# Binder variants against the bacterial ribonuclease P protein component

Target, bacterial ribonuclease P protein component: MHRSHRLRKNEEFQKVFQKGKSAANKQFVIYTLENQGQATFRIGISASKKIGNAVTRNKVKRLLKEAIAAIEDRIKPHLDIIVIVRPGVEEMPLASIQGSLMHALKRAKAIKAVEIHNEKRG

Starting minibinder: DRRLRIAFSAFRDAIRAKREMPPGADPIYDDAVDALIRMGREYLASGGKSELARRRFIFAARTFLKLQ

In silico complex, binder last:
């Protein structure tokens, strides 16, 4: 995941929690807040302590960063996003994590609308 | 007040986590711990008489509990 997409500052976390909207599925809780001054999205990841030890939580966070990088072009700009990873993700293959993450982000209205394809490309 | 009782329970948990926690690999969790400790201390310093401090304390506790 590119550094420009990382949500890193304490005051930014608090704004998202205080003023943001939330959505969830079995694997994720997603908070989103419009970041009017940002041309891109920014995202932070927190892994639940119930997932396991530090090695396991770090592995889960790495898998999440890869899943996010794979769908960067699908995520709406001008959003600050916090992803809270719930127990169970540590047992999932990357493809399943990607599918569940896409589902959670869609519920949070963080995914771009359906693309309109130019018919000149047949 | 149920919300305040829950906030004090979370406050004690956050203080324990701060004492026992190695250097953080989860800055969002670490920030929530620090905010809850700060808000709880501010509420107590007010003698329990600041409604703003009470609201901030309860909110910080709810945020911390979401990250558990």
């Amino acid at each position: 995941m590119h550094r420009s997409h990382r949500l890193r500052k304490n005051e930014e976390f608090q704004k998202v929690f205080q003023k943001g909207k939330s959505a969830a599925n079995k694997q994720f809780v997603i908070y989103t807040l419009e970041n009017q001054g940002q041309a891109t999205f920014r995202i932070g990841i927190s892994a639940s302590k119930k997932i396991g030890n530090a090695v396991t939580r770090n592995k889960v966070k790495r898998l999440l960063k890869e899943a996010i990088a794979a769908i960067e072009d699908r995520i709406k700009p001008h959003l600050d996003i916090i992803v809270i990873v719930r127990p169970g993700v540590e047992e999932m293959p990357l493809a399943s994590i990607q599918g569940s993450l896409m589902h959670a982000l869609k519920r949070a209205k963080a995914i771009k609308a359906v693309e309109i394809h130019n018919e000149k490309r047949g | 007040d149920r919300r305040l009782r829950i906030a004090f329970s979370a406050f004690r948990d956050a203080i324990r986590a701060k004492r026992e926690m190695p250097p953080g690999a989860d800055p969002i969790y670490d920030d929530a711990v620090d905010a809850l400790i700060r808000m709880g201390r501010e509420y107590l310093a007010s003698g329990g008489k600041s409604e703003l401090a009470r609201r901030r304390f309860i909110f910080a506790a709810r945020t911390f509990l979401k990250l558990q």

All structures and changes in binding described here are computed, not measured.

1. The K66I swap replaces a lysine on the binder's helix 3 that only grazes target Y31 and I84. The predicted hold on the target is tighter than that of the starting design. I66 packs against target V29, and the binder shifts, gaining contacts along its helix 2 while losing some from the preceding loop. A nonpolar side chain probably suits this hydrophobic strand surface better than a charged one. The variant becomes the parent, the best design so far, on which new swaps are made and judged.

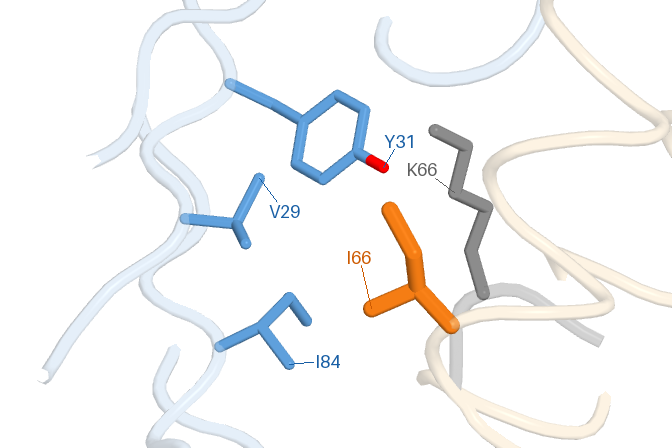
K66I beside target V29, Y31 and I84, with the old side chain gray, the new one orange and target residues blue. Throughout, dashed lines are the polar contacts of just the one model drawn; the discussion ignores those that don't recur across predictions.

2. I28L alters a helix 2 isoleucine nestled among target F13, F17, G44, I45, S46 and I82. Predicted binding strength shrinks sharply, and the parent is kept. The variant cannot be placed reliably on the target. Leucine has the same volume as isoleucine but branches farther from the backbone, so the site appears sensitive to shape.

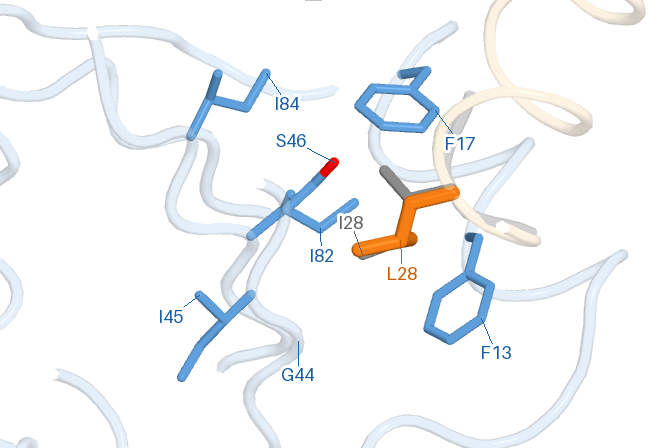
I28L with target F13, F17, G44, I45, S46, I82 and I84.

3. A35L enlarges a helix 2 alanine that lies against target F17 and Q18. The variant is modelled as a compromised binder and is set aside. L35 touches the same residues, while contacts elsewhere are both gained and lost. The extra bulk may disturb how the helices sit on the target.

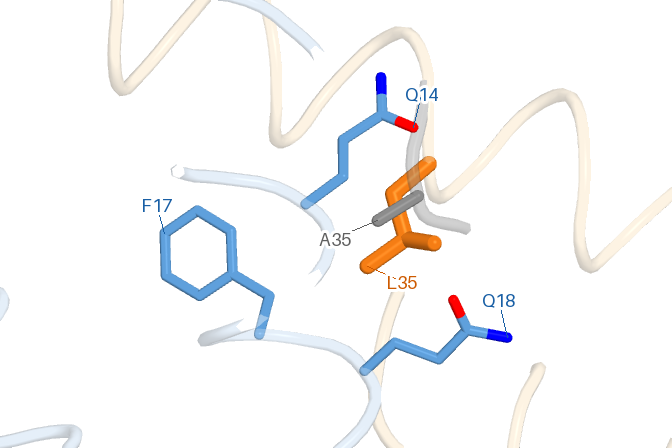
A35L with target Q14, F17 and Q18.

4. D26Y replaces a loop aspartate that hydrogen-bonds to target S46. The computed hold is far looser, so the parent stands. No dependable bound structure emerges. A bulky ring probably cannot reproduce the bond made by the short carboxylate side chain.

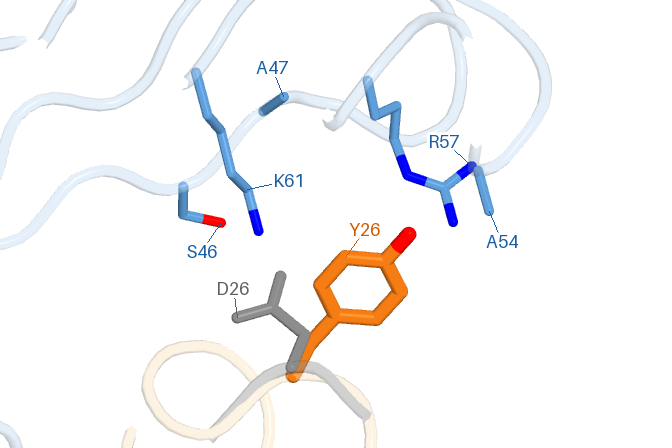
D26Y laid onto the parent's pose, with target S46, A47, A54, R57 and K61.

5. D26G removes the same side chain, the partner of target S46. Expected binding strength falls steeply, and D26 is retained. The variant's position on the target is uncertain. Since both a large residue and a minimal one fare badly, loss of the aspartate's polar interaction is a likelier cause than crowding alone.

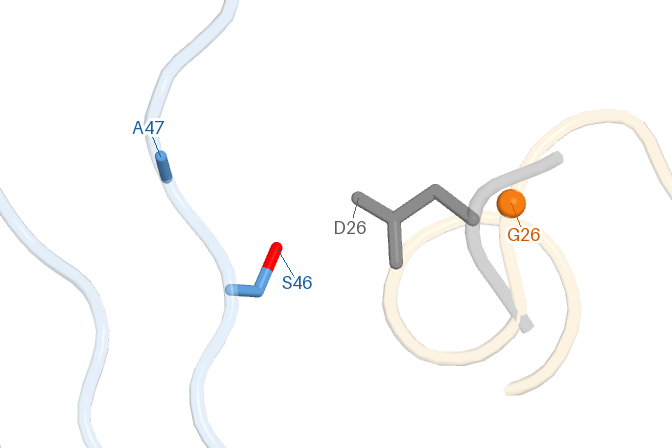
D26G laid onto the parent's pose, with target S46 and A47.

6. R56Q shortens and neutralizes a helix 3 arginine that rests against target K19. The variant is predicted to be a severely compromised binder and is dropped. It has no well-defined binding arrangement, and the arginine's modest contact does not explain so large an effect.

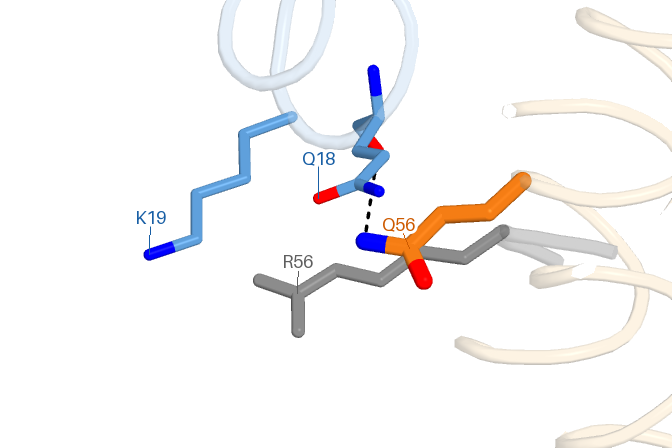
R56Q with target Q18 and K19.

7. F59R replaces a helix 3 phenylalanine that contacts target F17, G20, K21, S22 and Y31. The modelled hold is tighter. R59 packs against target Q18 and hydrogen-bonds to the backbone of F17, Q18 and G20, while binder D26 gains a salt bridge to target K61. A target helix ends near R59, and its exposed carbonyls probably suit a positively charged hydrogen-bond donor. The swap joins K66I in the parent.

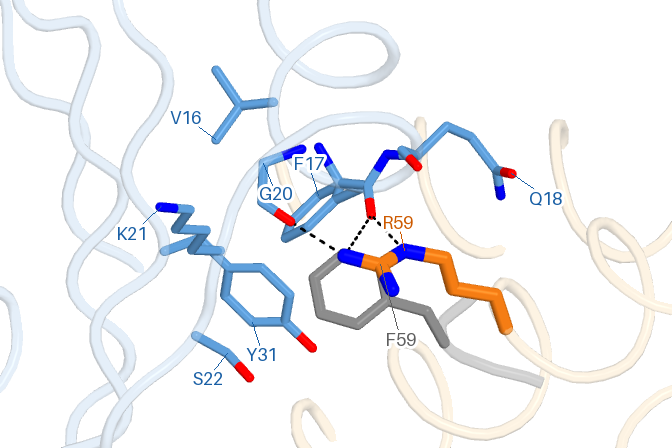
F59R with target V16, F17, Q18, G20, K21, S22 and Y31.

8. I28P puts proline in place of the isoleucine that spans target F13, F17 and the adjoining strands. Predicted binding strength drops greatly, leaving the parent unchanged. No trustworthy pose is obtained. Proline has less reach and no backbone amide hydrogen, so it may underfill the site or distort the start of helix 2.

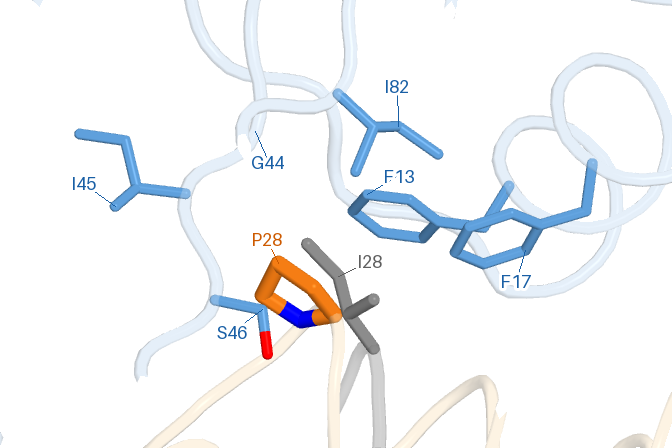
I28P with target F13, F17, G44, I45, S46 and I82.

9. P27I replaces the proline that opens helix 2 and only brushes target N10 and F13. The variant is computed to be a much poorer binder and is discarded. Its placement is unresolved. Such light contacts do not account for the loss, but proline may help set the turn from loop into helix.

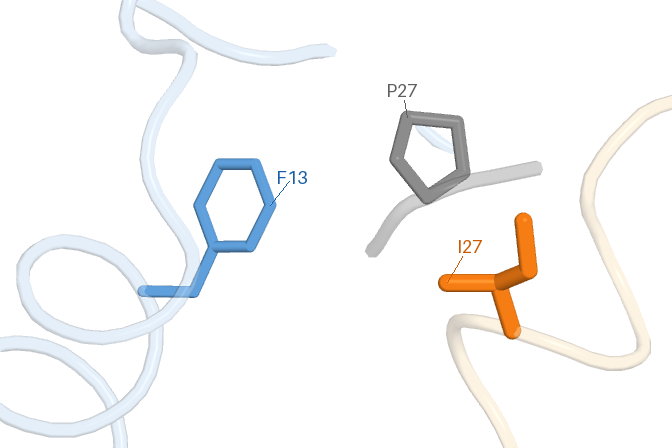
P27I laid onto the parent's pose, with target F13.

10. D31A trims a helix 2 aspartate that touches target N10, F13 and Q14 and hydrogen-bonds to Q14. The predicted hold is far tighter. A31 contacts only target F13, but binder P27 and A32 now pack against target F13 and F17, respectively, and binder D34 hydrogen-bonds to target N10. Some contacts disappear, including the salt bridge to target K61. Replacing a charge with a methyl group beside an aromatic ring probably lowers the cost of shedding water and lets the helix sit more snugly. The swap is carried forward.

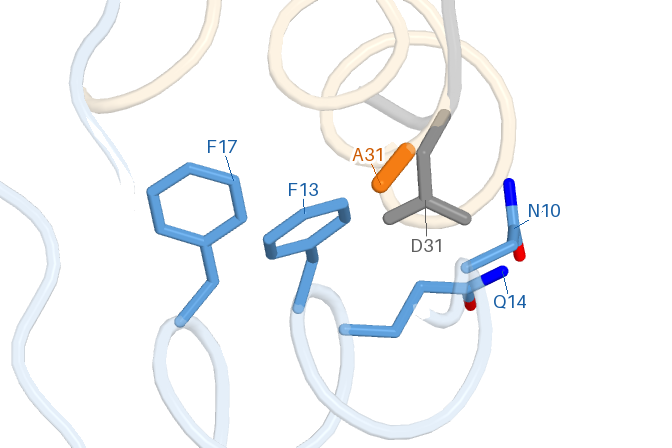
D31A with target N10, F13, Q14 and F17.

11. P27F exchanges the proline, which now rests on target F13, for an aromatic residue. Modelled binding strength shrinks, and P27 stays. F27 also contacts target F13, so the contacts offer no explanation. As with P27I, the loss of proline's backbone constraint may be responsible.

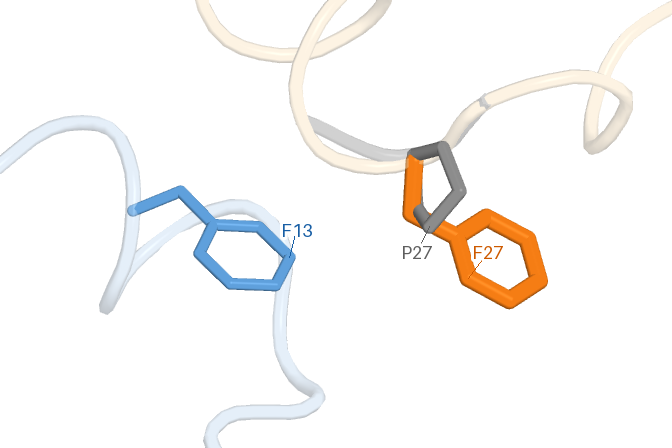
P27F with target F13.

12. I28Q puts a polar amide where isoleucine meets target F13, F17, G44, I45, S46 and I82. The variant is predicted to be a weaker binder and is not kept. Q28 loses target I45 and I82 but retains the others, which suggests an incomplete fit. Glutamine costs less than leucine does, although in a different parent, so hydrophobicity alone is unlikely to govern this position.

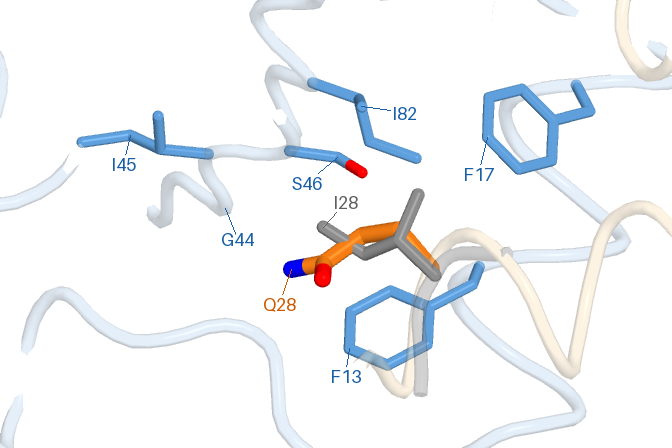
I28Q with target F13, F17, G44, I45, S46 and I82.

13. Q68E adds a negative charge to the binder's last residue, which skims target S48, K49 and K50. The expected hold is neither appreciably tighter nor looser, and the parent is retained. E68 remains just as peripheral. A mobile, solvent-exposed chain end probably gains little from the nearby lysines.

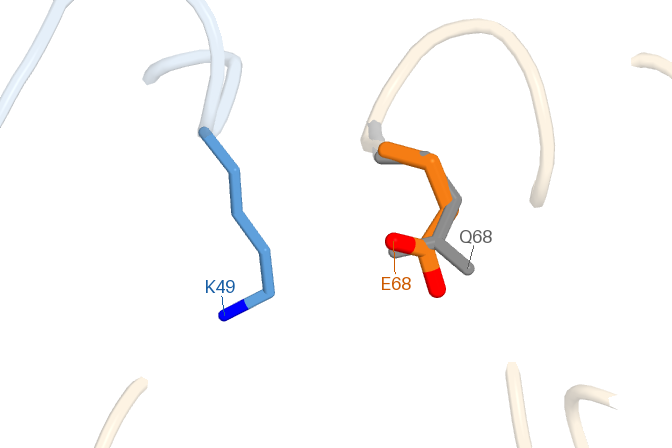
Q68E with target K49.

14. M39Y replaces a helix 2 methionine that scarcely reaches target Q18. Computed binding strength persists at about the same level, and the swap is not adopted. Y39 packs against target Q18 and other packing is added, but binder R38 loses its hydrogen bonds to target Q14 and Q18. The gains and losses may cancel.

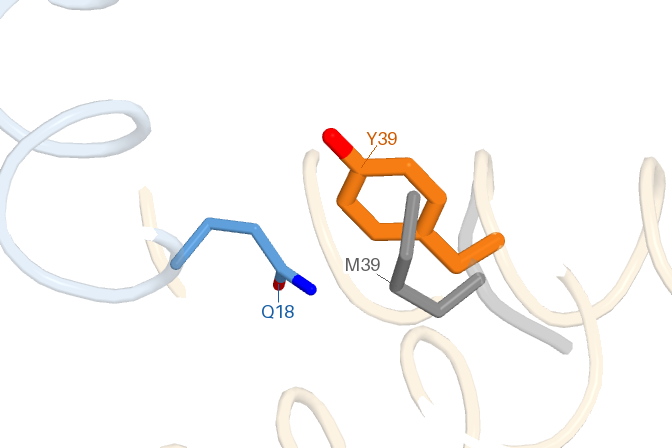
M39Y with target Q18.

15. I28R substitutes a long, charged side chain for the isoleucine seated among target F13, F17, I82 and their neighbors. The variant is modelled as a heavily compromised binder and is rejected. No reliable complex is predicted. Arginine is probably too long for this site, and its charge would be costly to bury.

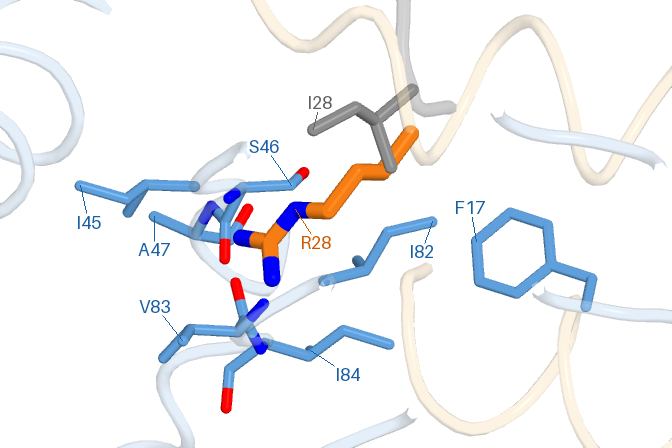
I28R laid onto the parent's pose, with target F17, I45, S46, A47, I82, V83 and I84.

16. I66L changes the branching of the helix 3 residue that lies on target V29 and I84. The predicted hold is about as tight as before, so I66 remains. L66 keeps both contacts and its backbone hydrogen-bonds to target S48, while binder L67 reaches target S46. This patch seems to accept either aliphatic shape, unlike the site around binder I28.

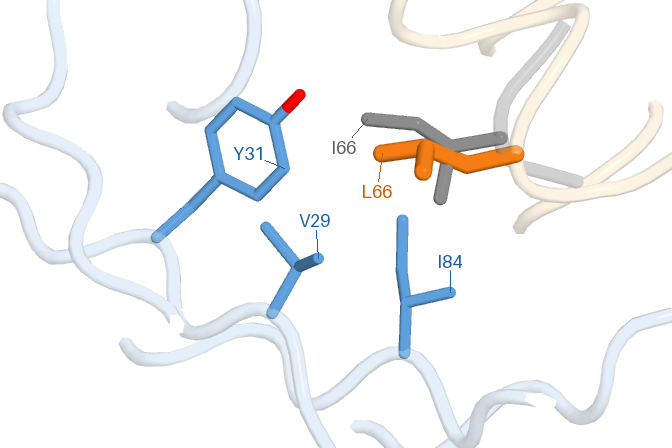
I66L with target V29, Y31 and I84.

17. T63M replaces a helix 3 threonine that touches target F17 and Y31 and hydrogen-bonds to Y31. Expected binding strength declines, and the parent stands. M63 contacts both rings but lacks the hydrogen bond, and binder R38 loses its bond to target Q18. Threonine probably suits this spot because it combines compact packing with a partner for the tyrosine hydroxyl.

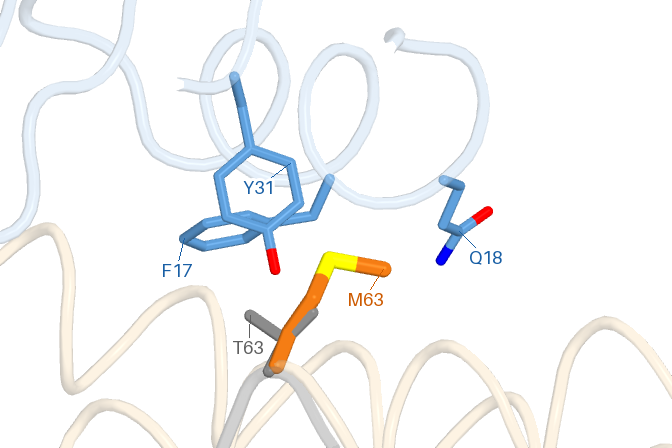
T63M with target F17, Q18 and Y31.

18. A31T places a branched, polar residue where alanine meets target F13. The variant is computed to be a poorer binder and is not carried forward. T31 reaches target F13, Q14 and F17, but binder A32, D34 and A35 lose their respective contacts with target F17, N10 and Q14. Like aspartate, threonine may keep the rest of the helix from settling against the target.

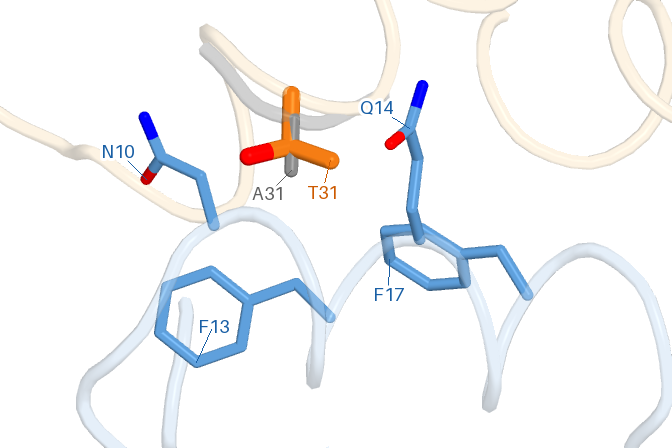
A31T with target N10, F13, Q14 and F17.

The best design overall is D31A+F59R+K66I, which has a confidently modelled interface and is predicted to bind far better than the starting design.

Its sequence: DRRLRIAFSAFRDAIRAKREMPPGADPIYDAAVDALIRMGREYLASGGKSELARRRFIRAARTFLILQ

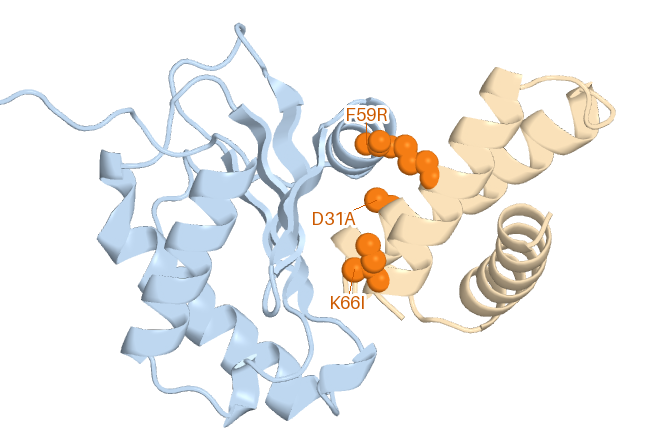
The whole final complex, with the target pale blue, the binder pale orange and the side chains of D31A+F59R+K66I as orange spheres.

Against this target, the predictions favor a binder that fits closely over target F13, F17 and the neighboring strands. On binder helix 2, the central residue is I28, which does better than leucine, proline, glutamine or arginine. It is best preceded by D26, which hydrogen-bonds to target S46, and P27, which probably shapes the start of the helix. Alanine is favored at binder positions 31 and 35, with D34 and R38 supplying hydrogen bonds to the target's polar N10, Q14 and Q18.

On binder helix 3, the predictions favor R59 for the backbone at the end of the target helix, T63 for target Y31, and isoleucine or leucine at position 66 for target V29 and I84. Binder R56 is preferred to glutamine, for reasons the contacts leave unclear, while the swaps tried at 39 and 68 make little difference. The changes to avoid are replacing binder residues 26 to 28, adding charge or bulk at 31, enlarging 35, and giving up the hydroxyl at 63.